# Side-chain changes in a nanobody designed against a DUF2019 domain-containing protein

The target is a DUF2019 domain-containing protein from Hyphomicrobiales.

Target sequence: MPRFAEISIAQYNANLDLDTRRYNRLFDQMMIISDELKRRPGDHRRYLSSLYQHPNTKVRAKAAIHTLAVLPEEARKVLEEVGSLKGYSGPMDARGILRALDEGTYVPE

Starting nanobody, numbered sequentially along the chain: QVQLQESGGGLVQPGGSLRLSCAASGSISSFYHLGWYRQPPGKQREWVATINMFFETQYADSVKGRFAISRDNAKNTVYLQMNDLKPEDTAVYYCNARSGGADSWGQGTQVTVSS

Modelled complex:
């Protein structure tokens, strides 16, 4: 959990710095964590829900995105709340994934 | 490995539009990053746009506001909508799929912007 939040904050900072290479390296590191949690019996990604109230909206958005398959109703509610906020990074992520969900172009697995 | 095939290139006048498609031989949903690169005549291949598995997009400064990358996981296809085309957009455009250490490239499609 702390590492997931730290990577999310670092991605927020990479967005502020317009550092796409660093953002993508952090994206890959986050996927390693998320895939390991997914492979655990009962799908341990559900425990990322402990981050739904994190002060940083990027952390909340990433936690919700990575829990859509296991906590679809709760995760969507978080994405709707974050997506209604003004701001860079987290709110944009939330609005983008909600659109993809509604259009059927993204199916959480 | 996944095979990628670009299409939709051609000759277009300045200010025109083209939509490139990249069809994959298998599922693209597992690839962390999908992207477009281009190689202008006599120059090195350069990055154009990336879309990741959560639909977050990134663009080179030279194409921001004119180009839009998208993906359709059900069709295993990546698109590049190119608007307000300029002569400097002339290049061979390559599709790329990347996940972890795995990397796949298409053969390219020619885009020529000329009056």

All structures and outcomes described here are computed predictions, plausible but untested by experiment.

## The CDR2 loop at positions 55 and 56

The E56K variant's affinity for the target is estimated to be lower than that of the starting design, which remains the current lead. In the binder's CDR2, E56 forms a salt bridge with target K62, hydrogen-bonds to Y23, and packs against Y23 and D93. Lysine retains only the packing on Y23. Reversing the charge removes a likely repulsion from the acidic D93, but this apparently does not repay the lost polar bonds.

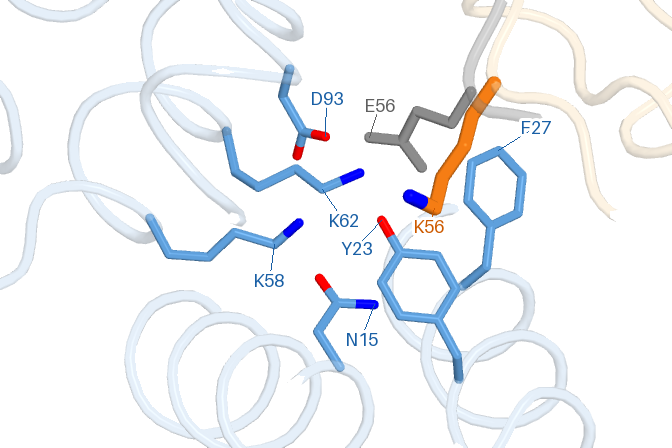
Binder change E56K near target Y23, K62 and D93, with the old side chain in gray, the new one in orange and target residues in blue. Throughout, dashed lines are the polar contacts of just the one model drawn; the text counts only contacts that most of the models share.

With F55H, the complex is predicted to form about as readily as it does with the current lead, and the change is not adopted. Binder F55 rests against target A100, at the end of a helix, and the loop residues T105 and Y106. Histidine reaches the same residues, suggesting that a smaller, more polar ring serves equally well here.

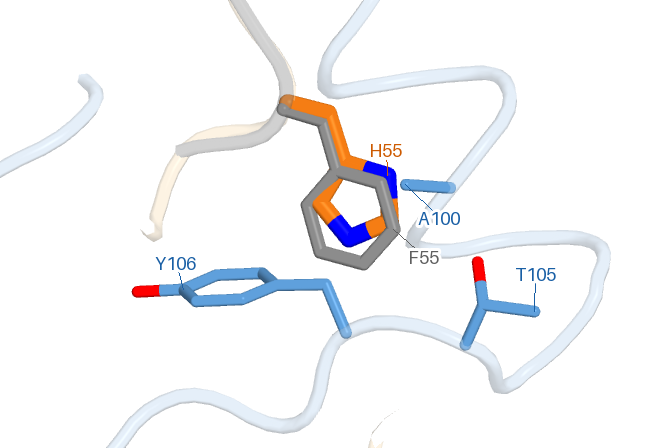
Binder change F55H beside target A100, T105 and Y106.

The E56W variant is expected to leave the binder far less able to bind the target. Tryptophan lies against target D93 but gives up the K62 salt bridge and all of glutamate's interactions with Y23. The neighboring binder residue F55 also loses contact with A100, so the bulky indole may disturb the loop as well as being a poor partner for this charged site.

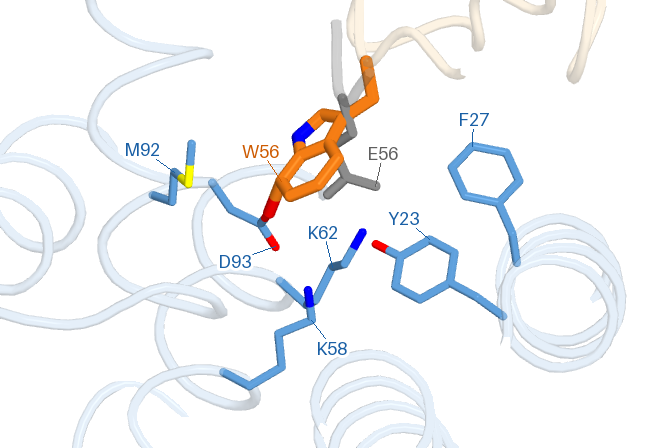
Binder change E56W among target Y23, K62 and D93.

The predicted outcome of F55M for engagement of the target is essentially no change, so F55 stays. Methionine preserves the packing on target T105 and Y106 but not on A100, and binder E56 no longer packs against D93. Neither contact seems critical, and position 55 apparently does not require a ring.

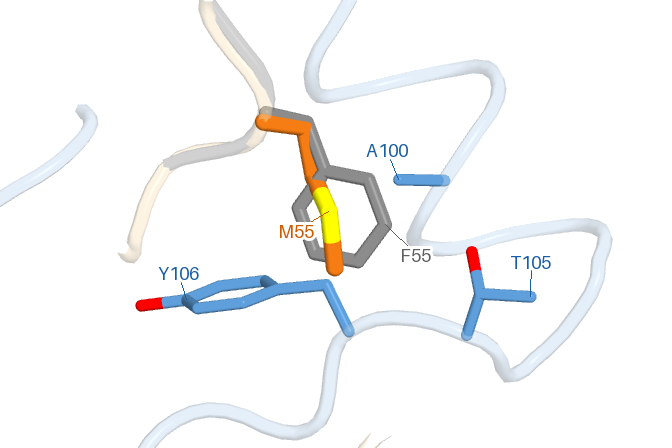
Binder change F55M beside target A100, T105 and Y106.

## CDR1 and CDR2 along the target helix from T20 to D35

The Y32D variant's affinity is estimated to be far below that of the current lead. In the binder's CDR1, Y32 lies across target F27, D28 and M31 and hydrogen-bonds to D35. Aspartate keeps none of these interactions and brings a negative charge close to D28. Lost packing and repulsion probably both contribute.

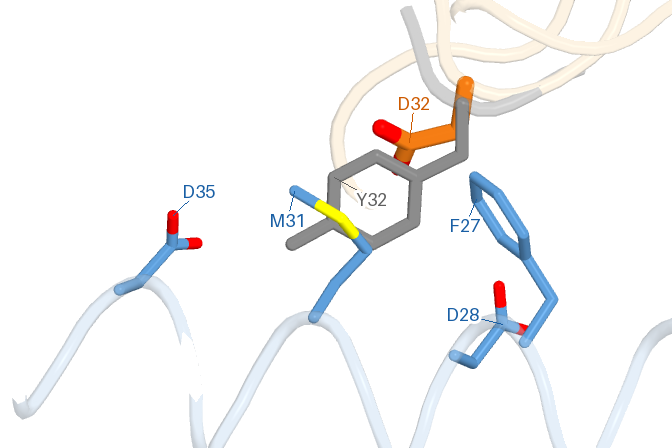
Binder change Y32D facing target F27, D28, M31 and D35.

If the binder carries E56V, the complex is predicted to form much less readily. Valine only grazes target Y23 and D93. Short and nonpolar, it can supply neither glutamate's hydrogen bond to Y23 nor its salt bridge with K62, and it offers little packing in their place.

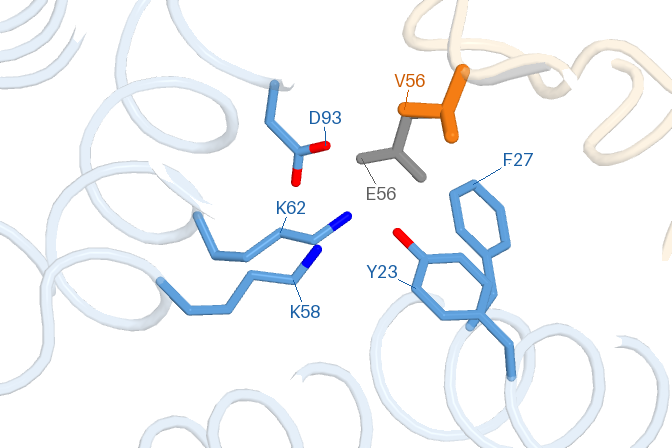
Binder change E56V near target Y23, K62 and D93.

The Q58E variant is expected to be much less able to bind the target. Binder Q58, in CDR2, packs against target T20 and hydrogen-bonds to N24, whereas glutamate makes only glancing contact with T20 and Y88. The two side chains are nearly the same shape, so the loss probably reflects the exchange of a neutral amide, which can donate a hydrogen bond, for a charged group that can only accept one.

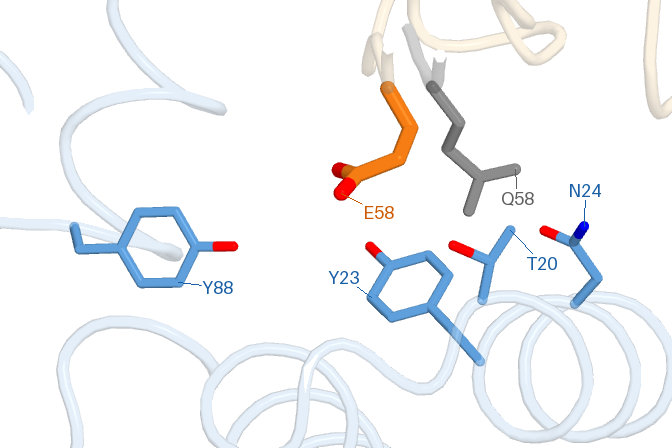
Binder change Q58E near target T20, N24 and Y88.

For F54L, the computed outcome is a loss of engagement. Binder F54, in CDR2, sits in a largely hydrophobic pocket formed by target F27, M31, I65, H66 and Y106. Leucine touches the same residues, and a backbone hydrogen bond appears between binder N73 and target T105. The contacts alone therefore do not explain the loss, although leucine may fill the pocket less fully than an aromatic ring.

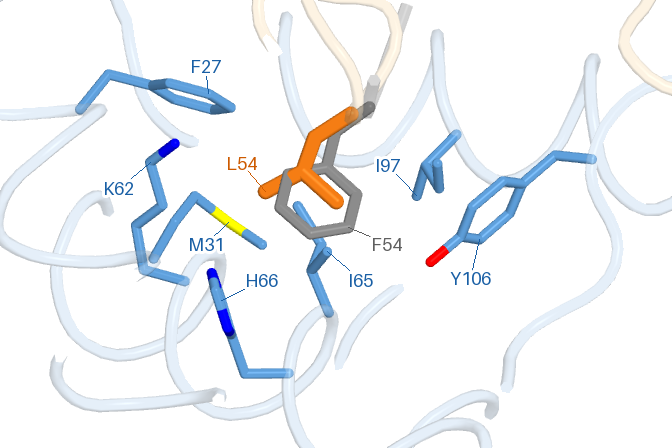
Binder change F54L among target F27, M31, I65, H66 and Y106.

The Y32F variant's affinity is estimated to be close to that of the current lead, which is retained. Removing the hydroxyl eliminates the hydrogen bond to target D35, while the ring still covers F27, D28 and M31. This suggests that tyrosine contributes mainly through its ring.

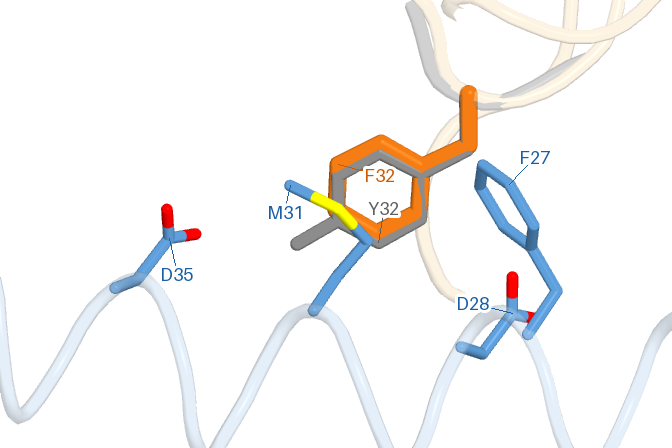
Binder change Y32F facing target F27, D28, M31 and D35.

With F54K, the complex is predicted to form less readily. The binder adopts a different pose, in which lysine lies outside the pocket that held phenylalanine, packing against target T105 and hydrogen-bonding to the backbone of E103. The cost of burying a charge among hydrophobic residues could explain the shift. The outcome thus describes another binding arrangement, rather than a simple exchange within the pocket.

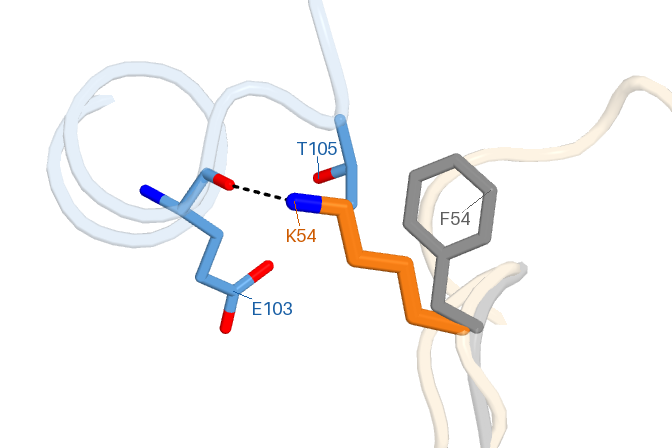
Binder change F54K near target E103 and T105, with the old binder laid onto the new pose.

The Y32R variant is expected to leave the binder less able to bind. Arginine replaces the hydrogen bond to target D35 with a salt bridge and still packs against F27 and M31, but no longer against D28. Although its charge suits this acidic stretch of helix, that appears insufficient to replace a broad aromatic face.

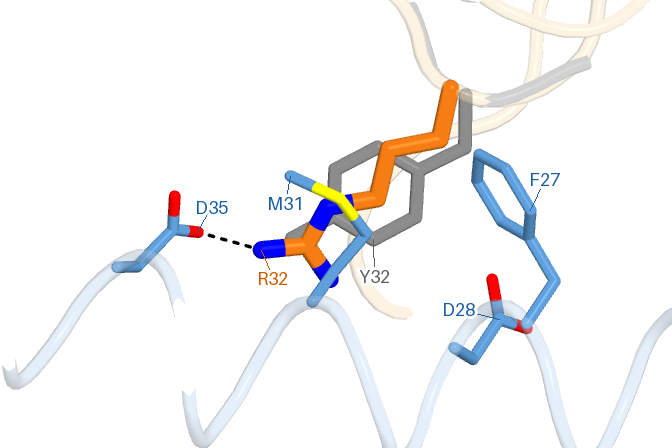
Binder change Y32R facing target F27, D28, M31 and D35.

The modelled effect of E56D on engagement is a loss, and the starting design remains the current lead. Aspartate keeps the hydrogen bond to target Y23 and the salt bridge with K62, and its charge still lies near D93. Being one methylene shorter, however, it loses the packing against Y23 and D93. Glutamate thus seems to contribute both reach and charge. The replacements that fare worst, tryptophan and valine, keep neither the polar bonds nor firm packing on Y23.

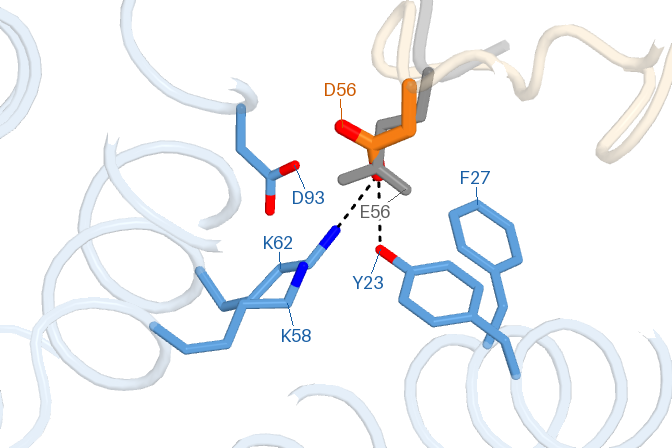
Binder change E56D near target Y23, K62 and D93.

The Y32W variant's affinity is estimated to be higher than that of the current lead, and it becomes the new lead. Tryptophan covers target F27, D28 and M31 without hydrogen-bonding to D35. Elsewhere, binder M53 loses its packing on F27, and E56 its packing on D93. Since no new partner is gained, the benefit is inferred to come from the larger ring covering the same helical surface more fully.

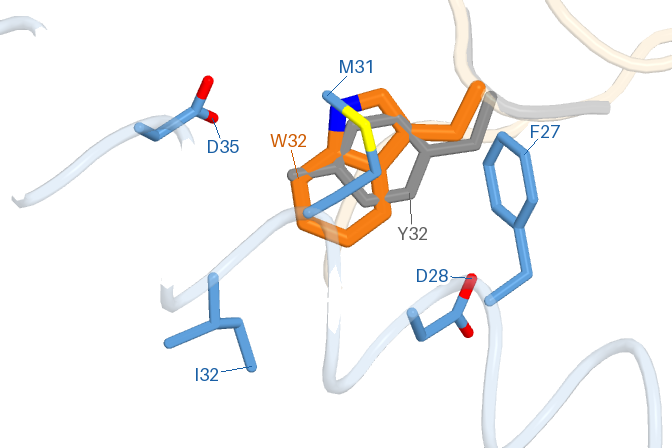
Binder change Y32W facing target F27, D28, M31, I32 and D35.

## The CDR1 loop at positions 31 to 33

When F31I is added to the Y32W lead, the complex is predicted to form more readily, and Y32W/F31I becomes the current lead. Neither phenylalanine nor isoleucine at this CDR1 position makes persistent contact with the target, so direct contacts do not account for the gain. An effect on the shape of the loop that presents W32 is possible, but conjectural.

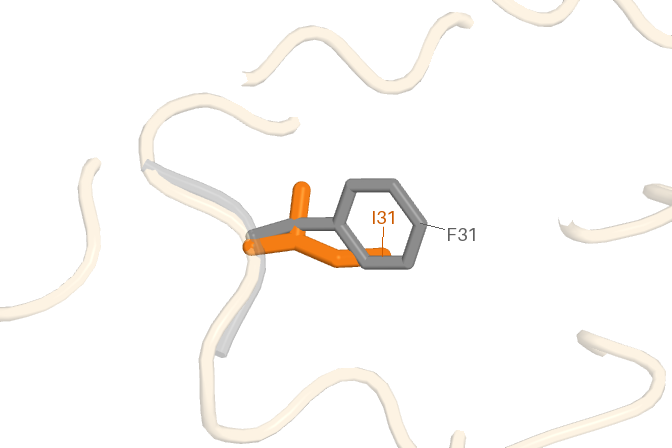
Binder change F31I, with no target residue close enough to be drawn.

The W32I variant is expected to be far less able to bind than the current lead. Isoleucine still packs against target F27 and M31 but loses D28. A salt bridge that the lead makes between R98, in the binder's CDR3, and target D28 also disappears, while binder M53 regains contact with F27. Hydrophobicity alone appears inadequate at position 32: every aromatic residue tried packs on D28, and each of the poorer alternatives fails to do so.

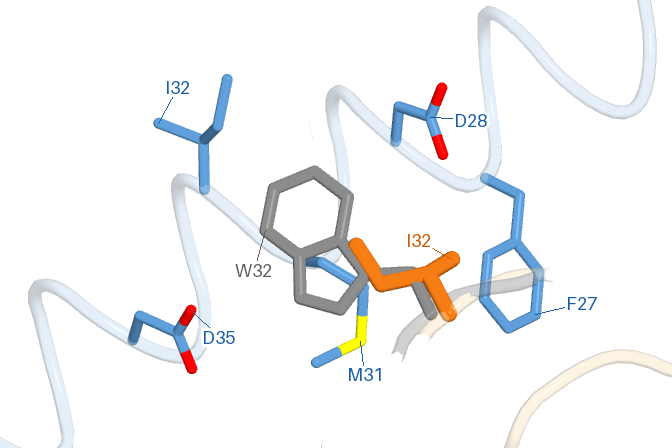
Binder change W32I facing target F27, D28, M31, I32 and D35.

The predicted outcome of H33F is a large loss of engagement. Binder H33 packs against target N24 and F27 and hydrogen-bonds to D28. Phenylalanine preserves the packing but has no polar atom to offer the carboxylate. A new hydrogen bond from binder S29 to target E109 and a salt bridge from binder E56 to target K58 do not compensate, which suggests that the bond to D28 is important.

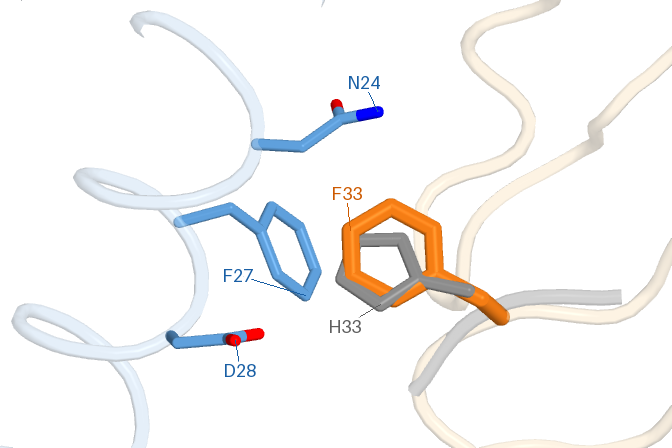
Binder change H33F beside target N24, F27 and D28.

## The pocket around CDR2 position 54

Made on the Y32W/F31I background, the F54L variant has an estimated affinity far below that of the current lead, and F54 is retained. Leucine now touches target F27, I65 and H66 but loses M31 and Y106, which it reached in the starting background. The predicted penalty is larger this time, and both results are consistent with a pocket better filled by phenylalanine.

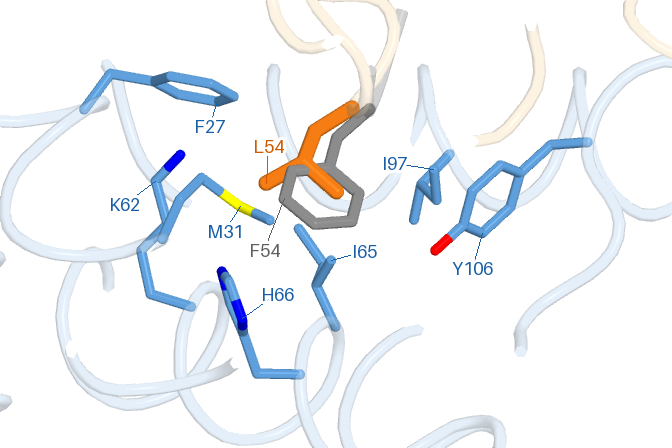
Binder change F54L on the Y32W/F31I background, among target F27, M31, I65, H66 and Y106.

## What the target asks of a binder

The best design overall is Y32W/F31I. It is predicted to bind far better than the starting nanobody, and its interface is modelled with confidence.

Final sequence: QVQLQESGGGLVQPGGSLRLSCAASGSISSIWHLGWYRQPPGKQREWVATINMFFETQYADSVKGRFAISRDNAKNTVYLQMNDLKPEDTAVYYCNARSGGADSWGQGTQVTVSS

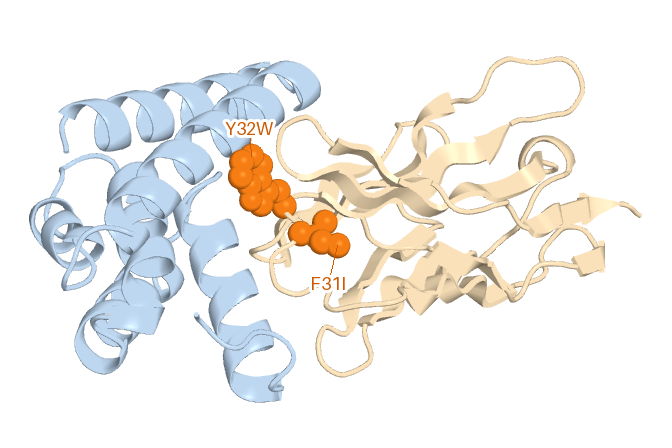
The whole final complex, with the target in pale blue, the binder in pale orange and the changed side chains I31 and W32 as orange spheres.

The predictions favor aromatic packing around target F27 and M31, supported by specific polar bonds. Binder position 32 prefers a broad ring across F27, D28 and M31, with tryptophan the best of those tried, and a bond to D35 is dispensable. Position 54 favors phenylalanine in the pocket that extends to I65, H66 and Y106. Binder N52 and M53 add packing on F27 and M31, respectively, although neither is varied here.

The favored polar residues on the binder are H33, hydrogen-bonded to target D28; E56, reaching both Y23 and K62; and Q58, whose neutral amide bonds to N24. Binder R98 also pairs with D28 in the final design, but its contribution is not tested on its own. Position 55 is more permissive, accepting phenylalanine, histidine or methionine against target T105 and Y106. Away from direct contact, isoleucine is preferred to phenylalanine at binder position 31.

The predictions argue against nonaromatic residues at binder position 32, especially aspartate or isoleucine, and against leucine or lysine at 54. They also disfavor a nonpolar ring at 33, an acid at 58, and any change tried at 56, whether it shortens the side chain, removes its charge or reverses it.